Engineer: The target is a Bacteroidaceae RNA polymerase sigma-70 factor, possibly just one domain, and the binder is an 85-residue minibinder.

Target: MFKTSELEELFKENYDALCMFSMHYVEGFEAAEDIVMDSFSKLYEKVSAGEKIVSPKLYLYQMTKNASIDYVRKKLNLSPIVWRVPSGCLKPRWMS

Starting binder: MKSKEEEYDEVLMEIVIEANDKGSPAARKGDLEEFKKSLEELKKEALEKLKKVEPELPDDEIQEHVDDDFDDVAGSVELFMKLLS

The two are predicted to dock like this:
């Protein structure tokens, strides 16, 4: 069980790693930073509202991945139906 | 209850996260080769864990998933190093 103060510390410890992870999908560091900060804000709101998050670190990475893929999909103008990739896979077809 | 596919993806993501966590300090130190060397032990662990989740997948297919994702982590480390320089 995580308190918001523990979540803030987790974020500080993982900021570089999360940005680096997002950069696998997105080309711009600023875009990666925006995605990571937005993902943290959303998770912070959930925890502050009393939601039980079993693994905040994993949850944050999954949020960051999904937001990064959404960002790239919007930029490439792809429909969601085109992609049926297992969650957890780092390598969308456009990034090989 | 999670499907086998969902469990497989989650286990792979957890190991990728572990590799990624080693990568950001490696990027700051400029130790790309040492980072790649440290990944070999994680790859072995990944293969063992993923085989337990989905034993019907061929070993070479599981190895390909792990290699592809770990190569992506190494590429991200290299890119991040260039940003820091």
């Amino acid at each position: 069980m995580f308190k918001t103060s523990e979540l803030e510390e987790l974020f500080k410890e993982n900021y570089d790693a999360l940005c680096m992870f997002s950069m696998h999908y997105v080309e711009g560091f600023e875009a990666a930073e925006d995605i990571v900060m937005d993902s943290f804000s959303k998770l912070y709101e959930k925890v502050s509202a009393g939601e039980k998050i079993v693994s905040p670190k994993l949850y944050l990475y999954q949020m960051t991945k999904n937001a990064s893929i959404d960002y790239v999909r919007k930029k490439l103008n792809l429909s969601p139906i085109v992609w049926r990739v297992p969650s957890g896979c780092l390598k969308p077809r456009w990034m090989s | 209850m999670k499907s086998k596919e969902e469990e497989y993806d989650e286990v792979l993501m957890e190991i990728v996260i572990e590799a990624n966590d080693k990568g950001s300090p490696a990027a700051r130190k400029g130790d790309l080769e040492e980072f790649k060397k440290s990944l070999e032990e994680l790859k072995k662990e990944a293969l063992e864990k993923l085989k337990k989740v989905e034993p019907e997948l061929p070993d070479d297919e599981i190895q390909e998933h792990v290699d592809d994702d770990f190569d992506d982590v190494a590429g991200s480390v290299e890119l991040f190093m260039k940003l820091l320089s």

Where is the site?

Analyst: Binder helices 1 and 3 meet a mostly helical target surface, where M20, F21, M23, F29, L58 and Y61 lie near charged D16 and K57. All structures and outcomes here are computed, not measured.

Engineer: Is E10→D + L79→K likely to make the binder stickier?

Analyst: Yes, likely stickier, and this becomes the parent sequence. On helix 3, lysine keeps leucine's packing against target M23 and adds a hydrogen bond to its backbone. Neither residue at position 10 makes steady contact here, though the changes aren't tested separately.

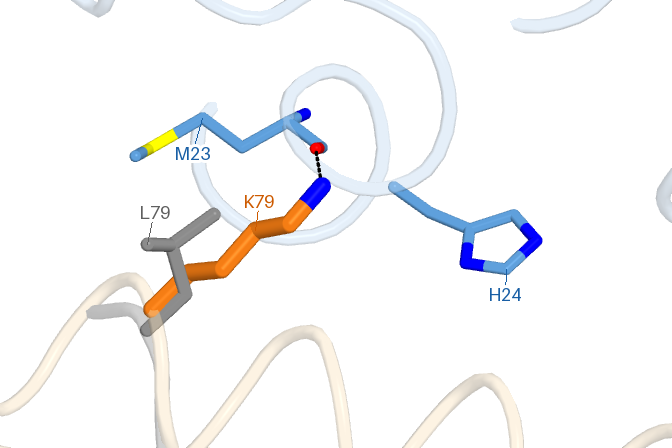
L79→K near target M23 and H24, with the old side chain gray, the new one orange and target residues blue. Here and below, any dashes link polar atoms that lie close in one sampled model; the discussion ignores those that don't recur across predictions.

Engineer: Should I expect R28→L + K79→L to bind better or worse than the parent sequence?

Analyst: Worse; predicted binding drops, so both are discarded. Helix 1 loses R28's salt bridge to target D16, and L79 only grazes target M23, with no hydrogen bond. Either change could be responsible.

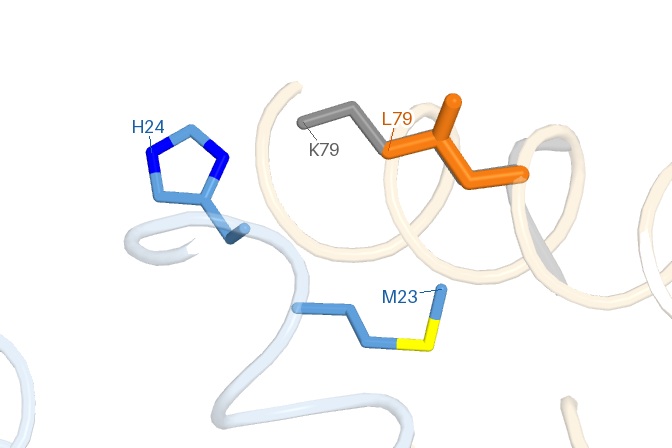
K79→L near target M23 and H24.

Engineer: Is V77→A predicted to strengthen or weaken binding?

Analyst: Predicted to strengthen it, so it is kept. Both side chains rest against target M20, and binder D72 gains a salt bridge to target K91. The smaller alanine may let helix 3 settle more comfortably.

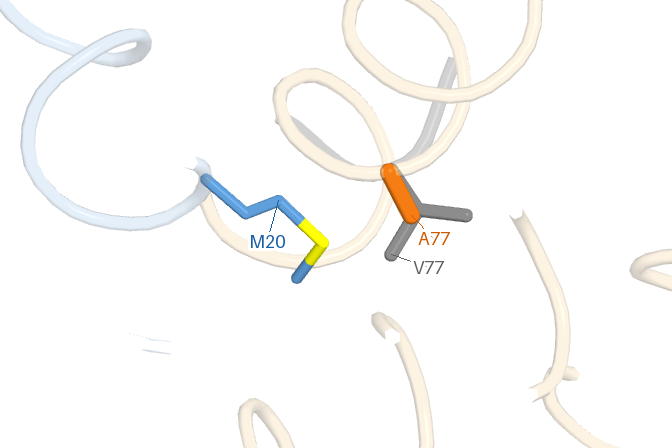
V77→A near target M20.

Engineer: True or false: V16→T + E64→I would favor binding.

Analyst: False; predicted binding is about the same, and the parent sequence stays. Polar threonine gives up valine's contact with target L90, apparently at little cost. Position 64 has no steady contact either way.

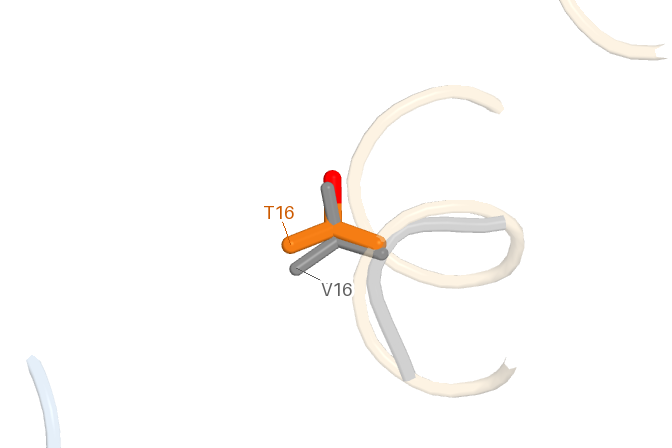
V16→T, with the old binder laid onto the new pose and no target residue close enough to draw.

Engineer: Does L12→F + R28→E show enhanced predicted affinity?

Analyst: No, greatly diminished, and the pair is rejected. Leucine touches target G88 and C89, phenylalanine only G88. E28 replaces the salt bridge with a like charge beside target D16, but this step can't apportion the damage.

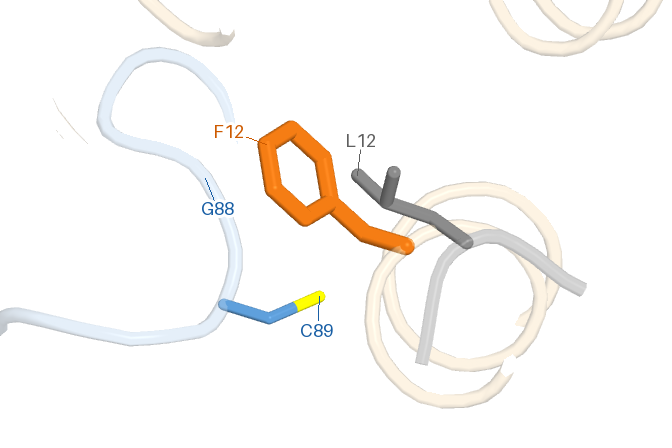
L12→F near target G88 and C89.

Engineer: Is S76→A likely to make it stickier?

Analyst: No, likely unchanged, so serine stays. Alanine still packs against target M20 and H24, suggesting that serine's hydrogen bond to the H24 backbone is dispensable.

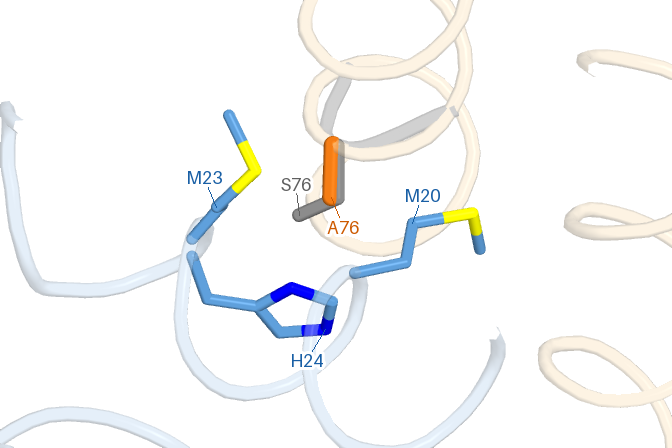
S76→A near target M20, M23 and H24.

Engineer: Would you expect K79→V + F80→H to bind better or worse?

Analyst: Far worse in the prediction, so neither is kept. Valine loses lysine's packing on target M23 and its hydrogen bonds to the target's M23 and V26 backbone. Histidine retains phenylalanine's contacts, reaches target F29 and hydrogen-bonds to target D16, but the pose shifts. It may be too polar for this methionine-rich patch.

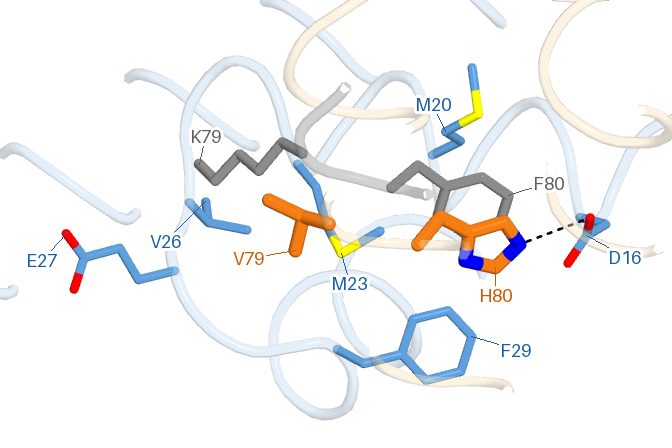
K79→V + F80→H near target D16, M20, M23, V26 and F29.

Engineer: Is D10→E + N20→D predicted to strengthen or weaken binding?

Analyst: Predicted to weaken it, so both are dropped. D10 hydrogen-bonds to target Q62 in the parent sequence, and the longer glutamate doesn't. Binder D20 trades asparagine's bonds to target Y61 and the A17 backbone for one to target H24, and the binder moves. Unlike asparagine, aspartate cannot donate a hydrogen bond, which may matter here.

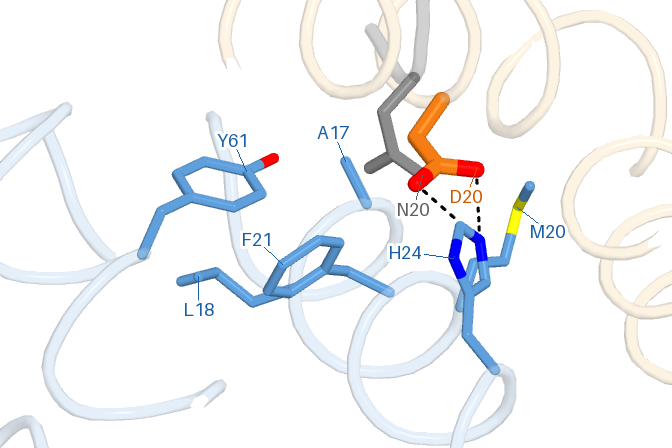
N20→D near target A17, M20, F21, H24 and Y61.

Engineer: True or false: I17→L + D21→E would favor binding.

Analyst: False; it is predicted to disfavor binding strongly and is discarded. In the parent sequence, I17 lies against target K57, L58 and Y61, while D21 forms a salt bridge to K57 and a hydrogen bond to Y61. The variant can't be placed reliably, so its contacts are unknown. Shape and reach may matter even in conservative swaps.

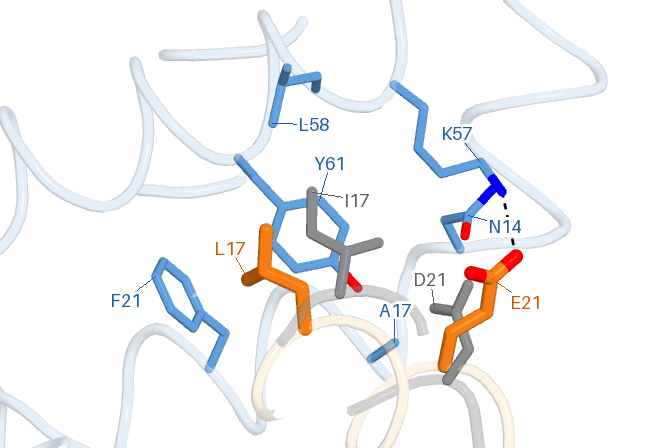
I17→L + D21→E near target K57, L58 and Y61.

Engineer: Does I15→Y + F80→Y show enhanced predicted affinity?

Analyst: Yes, enhanced, and both carry forward. Y80 keeps the ring against target D16, M20 and M23, reaches target F29 and hydrogen-bonds to D16. Histidine made those contacts too, so tyrosine's larger ring may matter. Position 15 has no steady contact before or after, but could contribute indirectly.

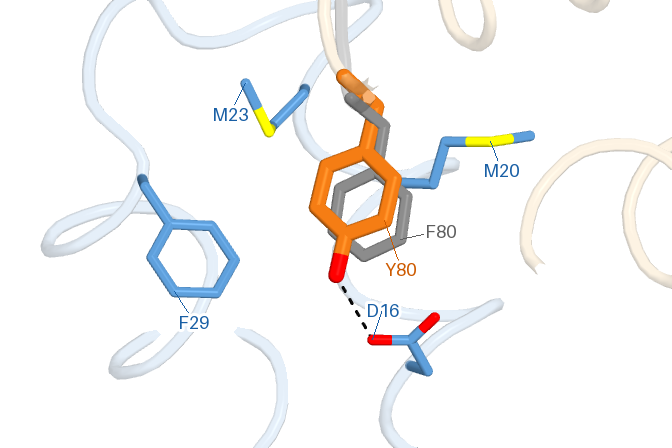
F80→Y near target D16, M20, M23 and F29.

Engineer: Is R28→E + K79→G likely to make it stickier?

Analyst: No, likely unchanged, so the parent sequence stands. E28 again puts a like charge by target D16, glycine loses the backbone bond and scarcely meets target M23, and the pose moves. These contacts don't explain the neutral result, which cautions against calling R28 or K79 essential.

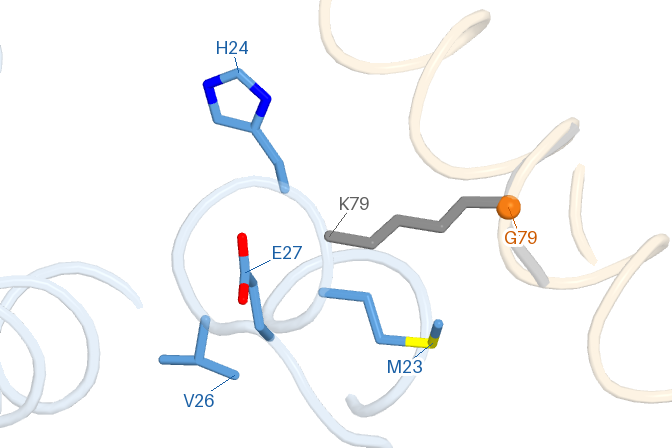
K79→G near target M23, H24, V26 and E27.

Engineer: I'm weighing an order of S24→L + G75→H. Better or worse?

Analyst: Better; predicted binding improves, giving a new parent sequence. Leucine keeps serine's contacts with target D16 and A17 and extends to hydrophobic target M20. H75 hydrogen-bonds to target H24, where glycine had no steady contact. Either or both may help.

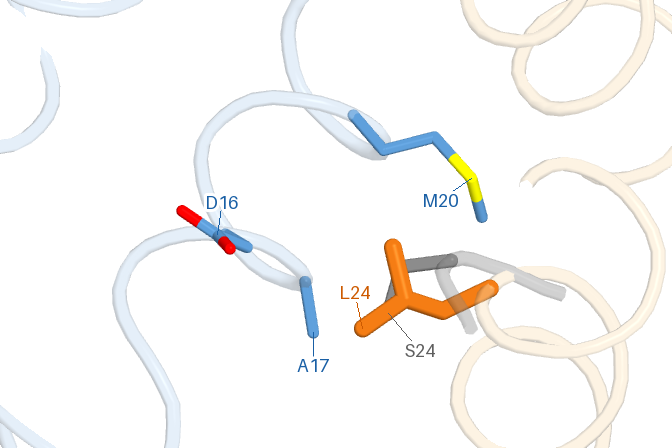
S24→L near target D16, A17 and M20.

Engineer: Is D72→E + A77→L predicted to strengthen or weaken binding?

Analyst: Predicted to weaken it sharply, so neither stays. E72 keeps the bond to target H24 and adds contact with target L90 and K91. L77 still meets target M20, but binder H75 loses its bond to H24. Crowding at 77 would fit alanine's earlier advantage over valine, though E72 may share the blame.

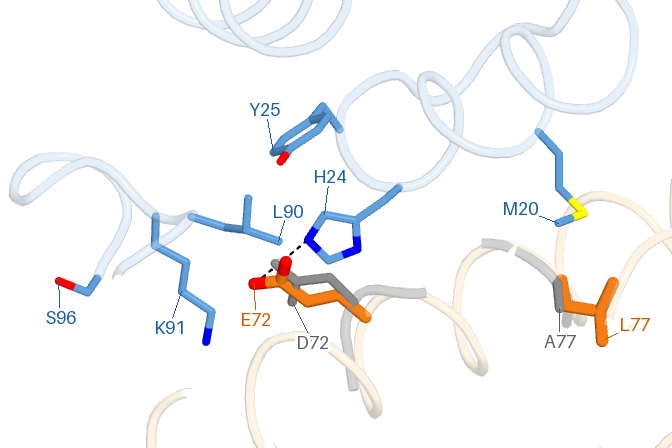
D72→E + A77→L near target M20, H24, L90 and K91.

Engineer: True or false: D9→N + E14→A would favor binding.

Analyst: False; predicted binding hardly moves, and the pair isn't adopted. Position 9 only brushes target Q62 either way, and alanine gives up most of glutamate's contact with target L58. Both positions seem peripheral.

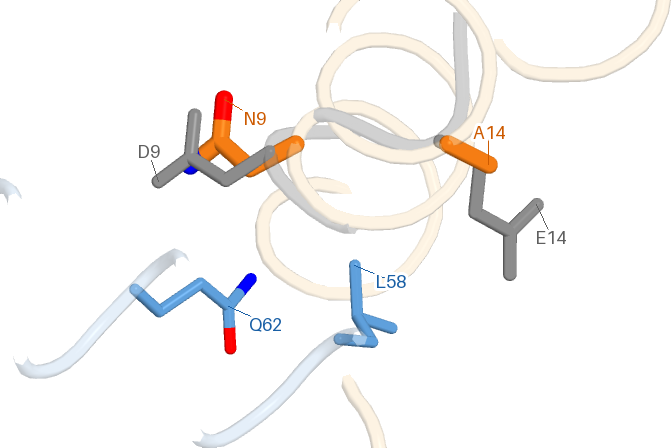
D9→N + E14→A near target L58 and Q62.

Engineer: Does I17→W + D68→A show enhanced predicted affinity?

Analyst: No, much diminished, so both are rejected. Tryptophan touches the same target K57, L58 and Y61, but the binder shifts, and its D10 and M13 lose contact with L58. Position 68 has no steady contact in either form, so a poor fit at 17 is the likelier cause.

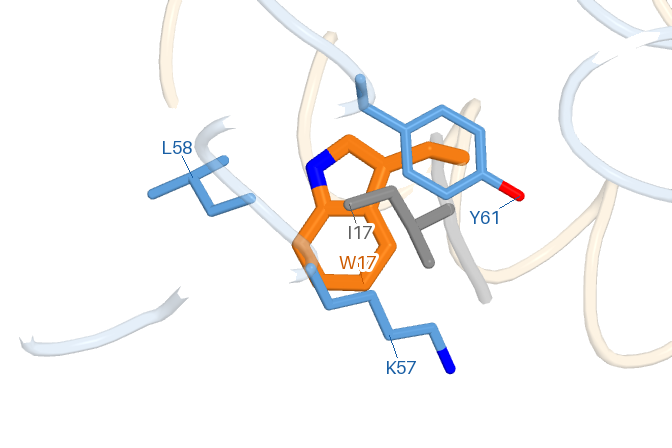
I17→W near target K57, L58 and Y61.

Engineer: Is S76→Y likely to make it stickier?

Analyst: No, likely less sticky, so serine remains. Tyrosine lies against target M23 and H24 but forfeits serine's bonds to the target backbone at M20, F21 and H24. Binder D72 and H75 also lose their bonds to H24. Since alanine was tolerated, bulk is the probable problem.

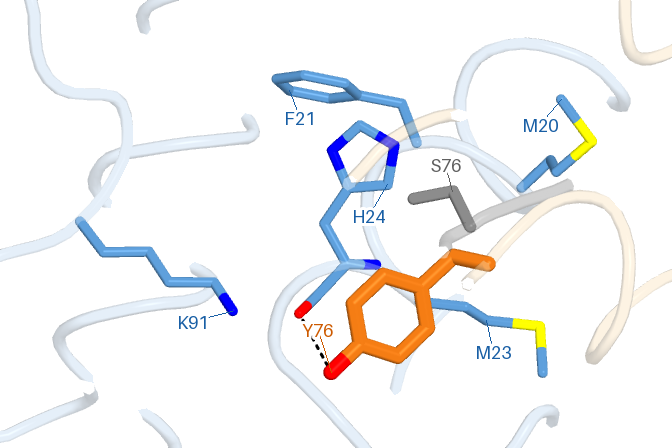
S76→Y near target M20, F21, M23 and H24.

Engineer: Should I expect L83→W to bind better or worse?

Analyst: Neither; the prediction is about the same, and leucine stays. Both cover target M23 and F29, so this spot seems to accept extra bulk without rewarding it.

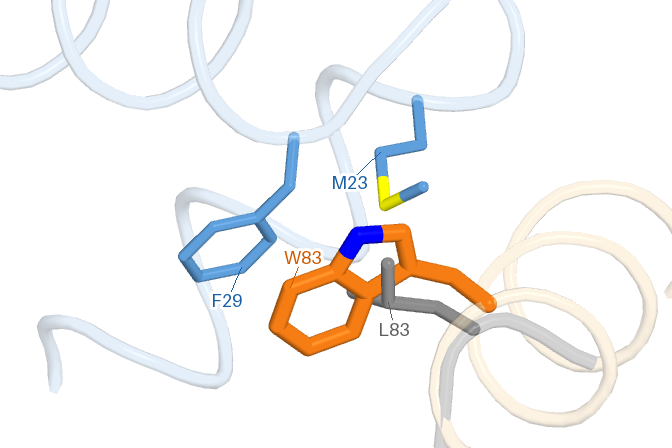
L83→W near target M23 and F29.

Engineer: Which design comes out best overall?

Analyst: The one combining E10→D + I15→Y + S24→L + G75→H + V77→A + L79→K + F80→Y. It is predicted to bind far better than the start, with a confidently modelled interface.

Final binder: MKSKEEEYDDVLMEYVIEANDKGLPAARKGDLEEFKKSLEELKKEALEKLKKVEPELPDDEIQEHVDDDFDDVAHSAEKYMKLLS

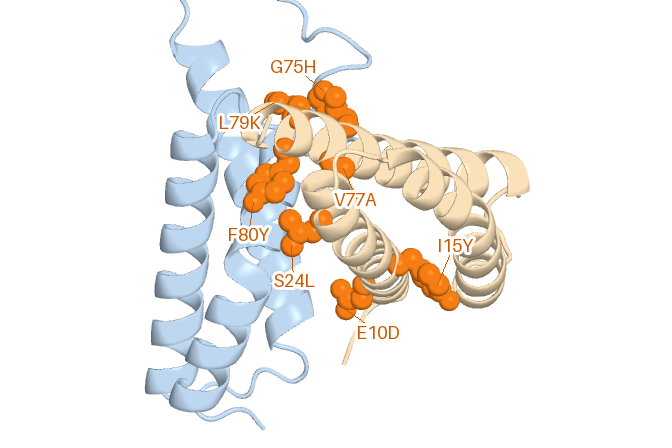
The whole final complex, with the target pale blue, the binder pale orange and side chains that differ from the start as orange spheres.

Engineer: What does this target want from a binder?

Analyst: On helix 1, the predictions favor hydrophobic M13 and I17 against target L58 and Y61, and L24 over target M20. Short polar side chains flank them: D10 to target Q62, N20 to target Y61 and D21 to target K57.

On helix 3, they favor small residues at 76 and 77 against target M20, Y80 and a hydrophobic residue at 83 over target M23 and F29, and hydrogen-bonding D72 and H75 beside target H24. Binder R28 and K79 add polar links but may be replaceable.

Avoid bulk at 76 and probably 77, and be wary of reshaping I17 or putting a charge at 20. Apart from those at 76 and 77, these cautions rest only on paired changes.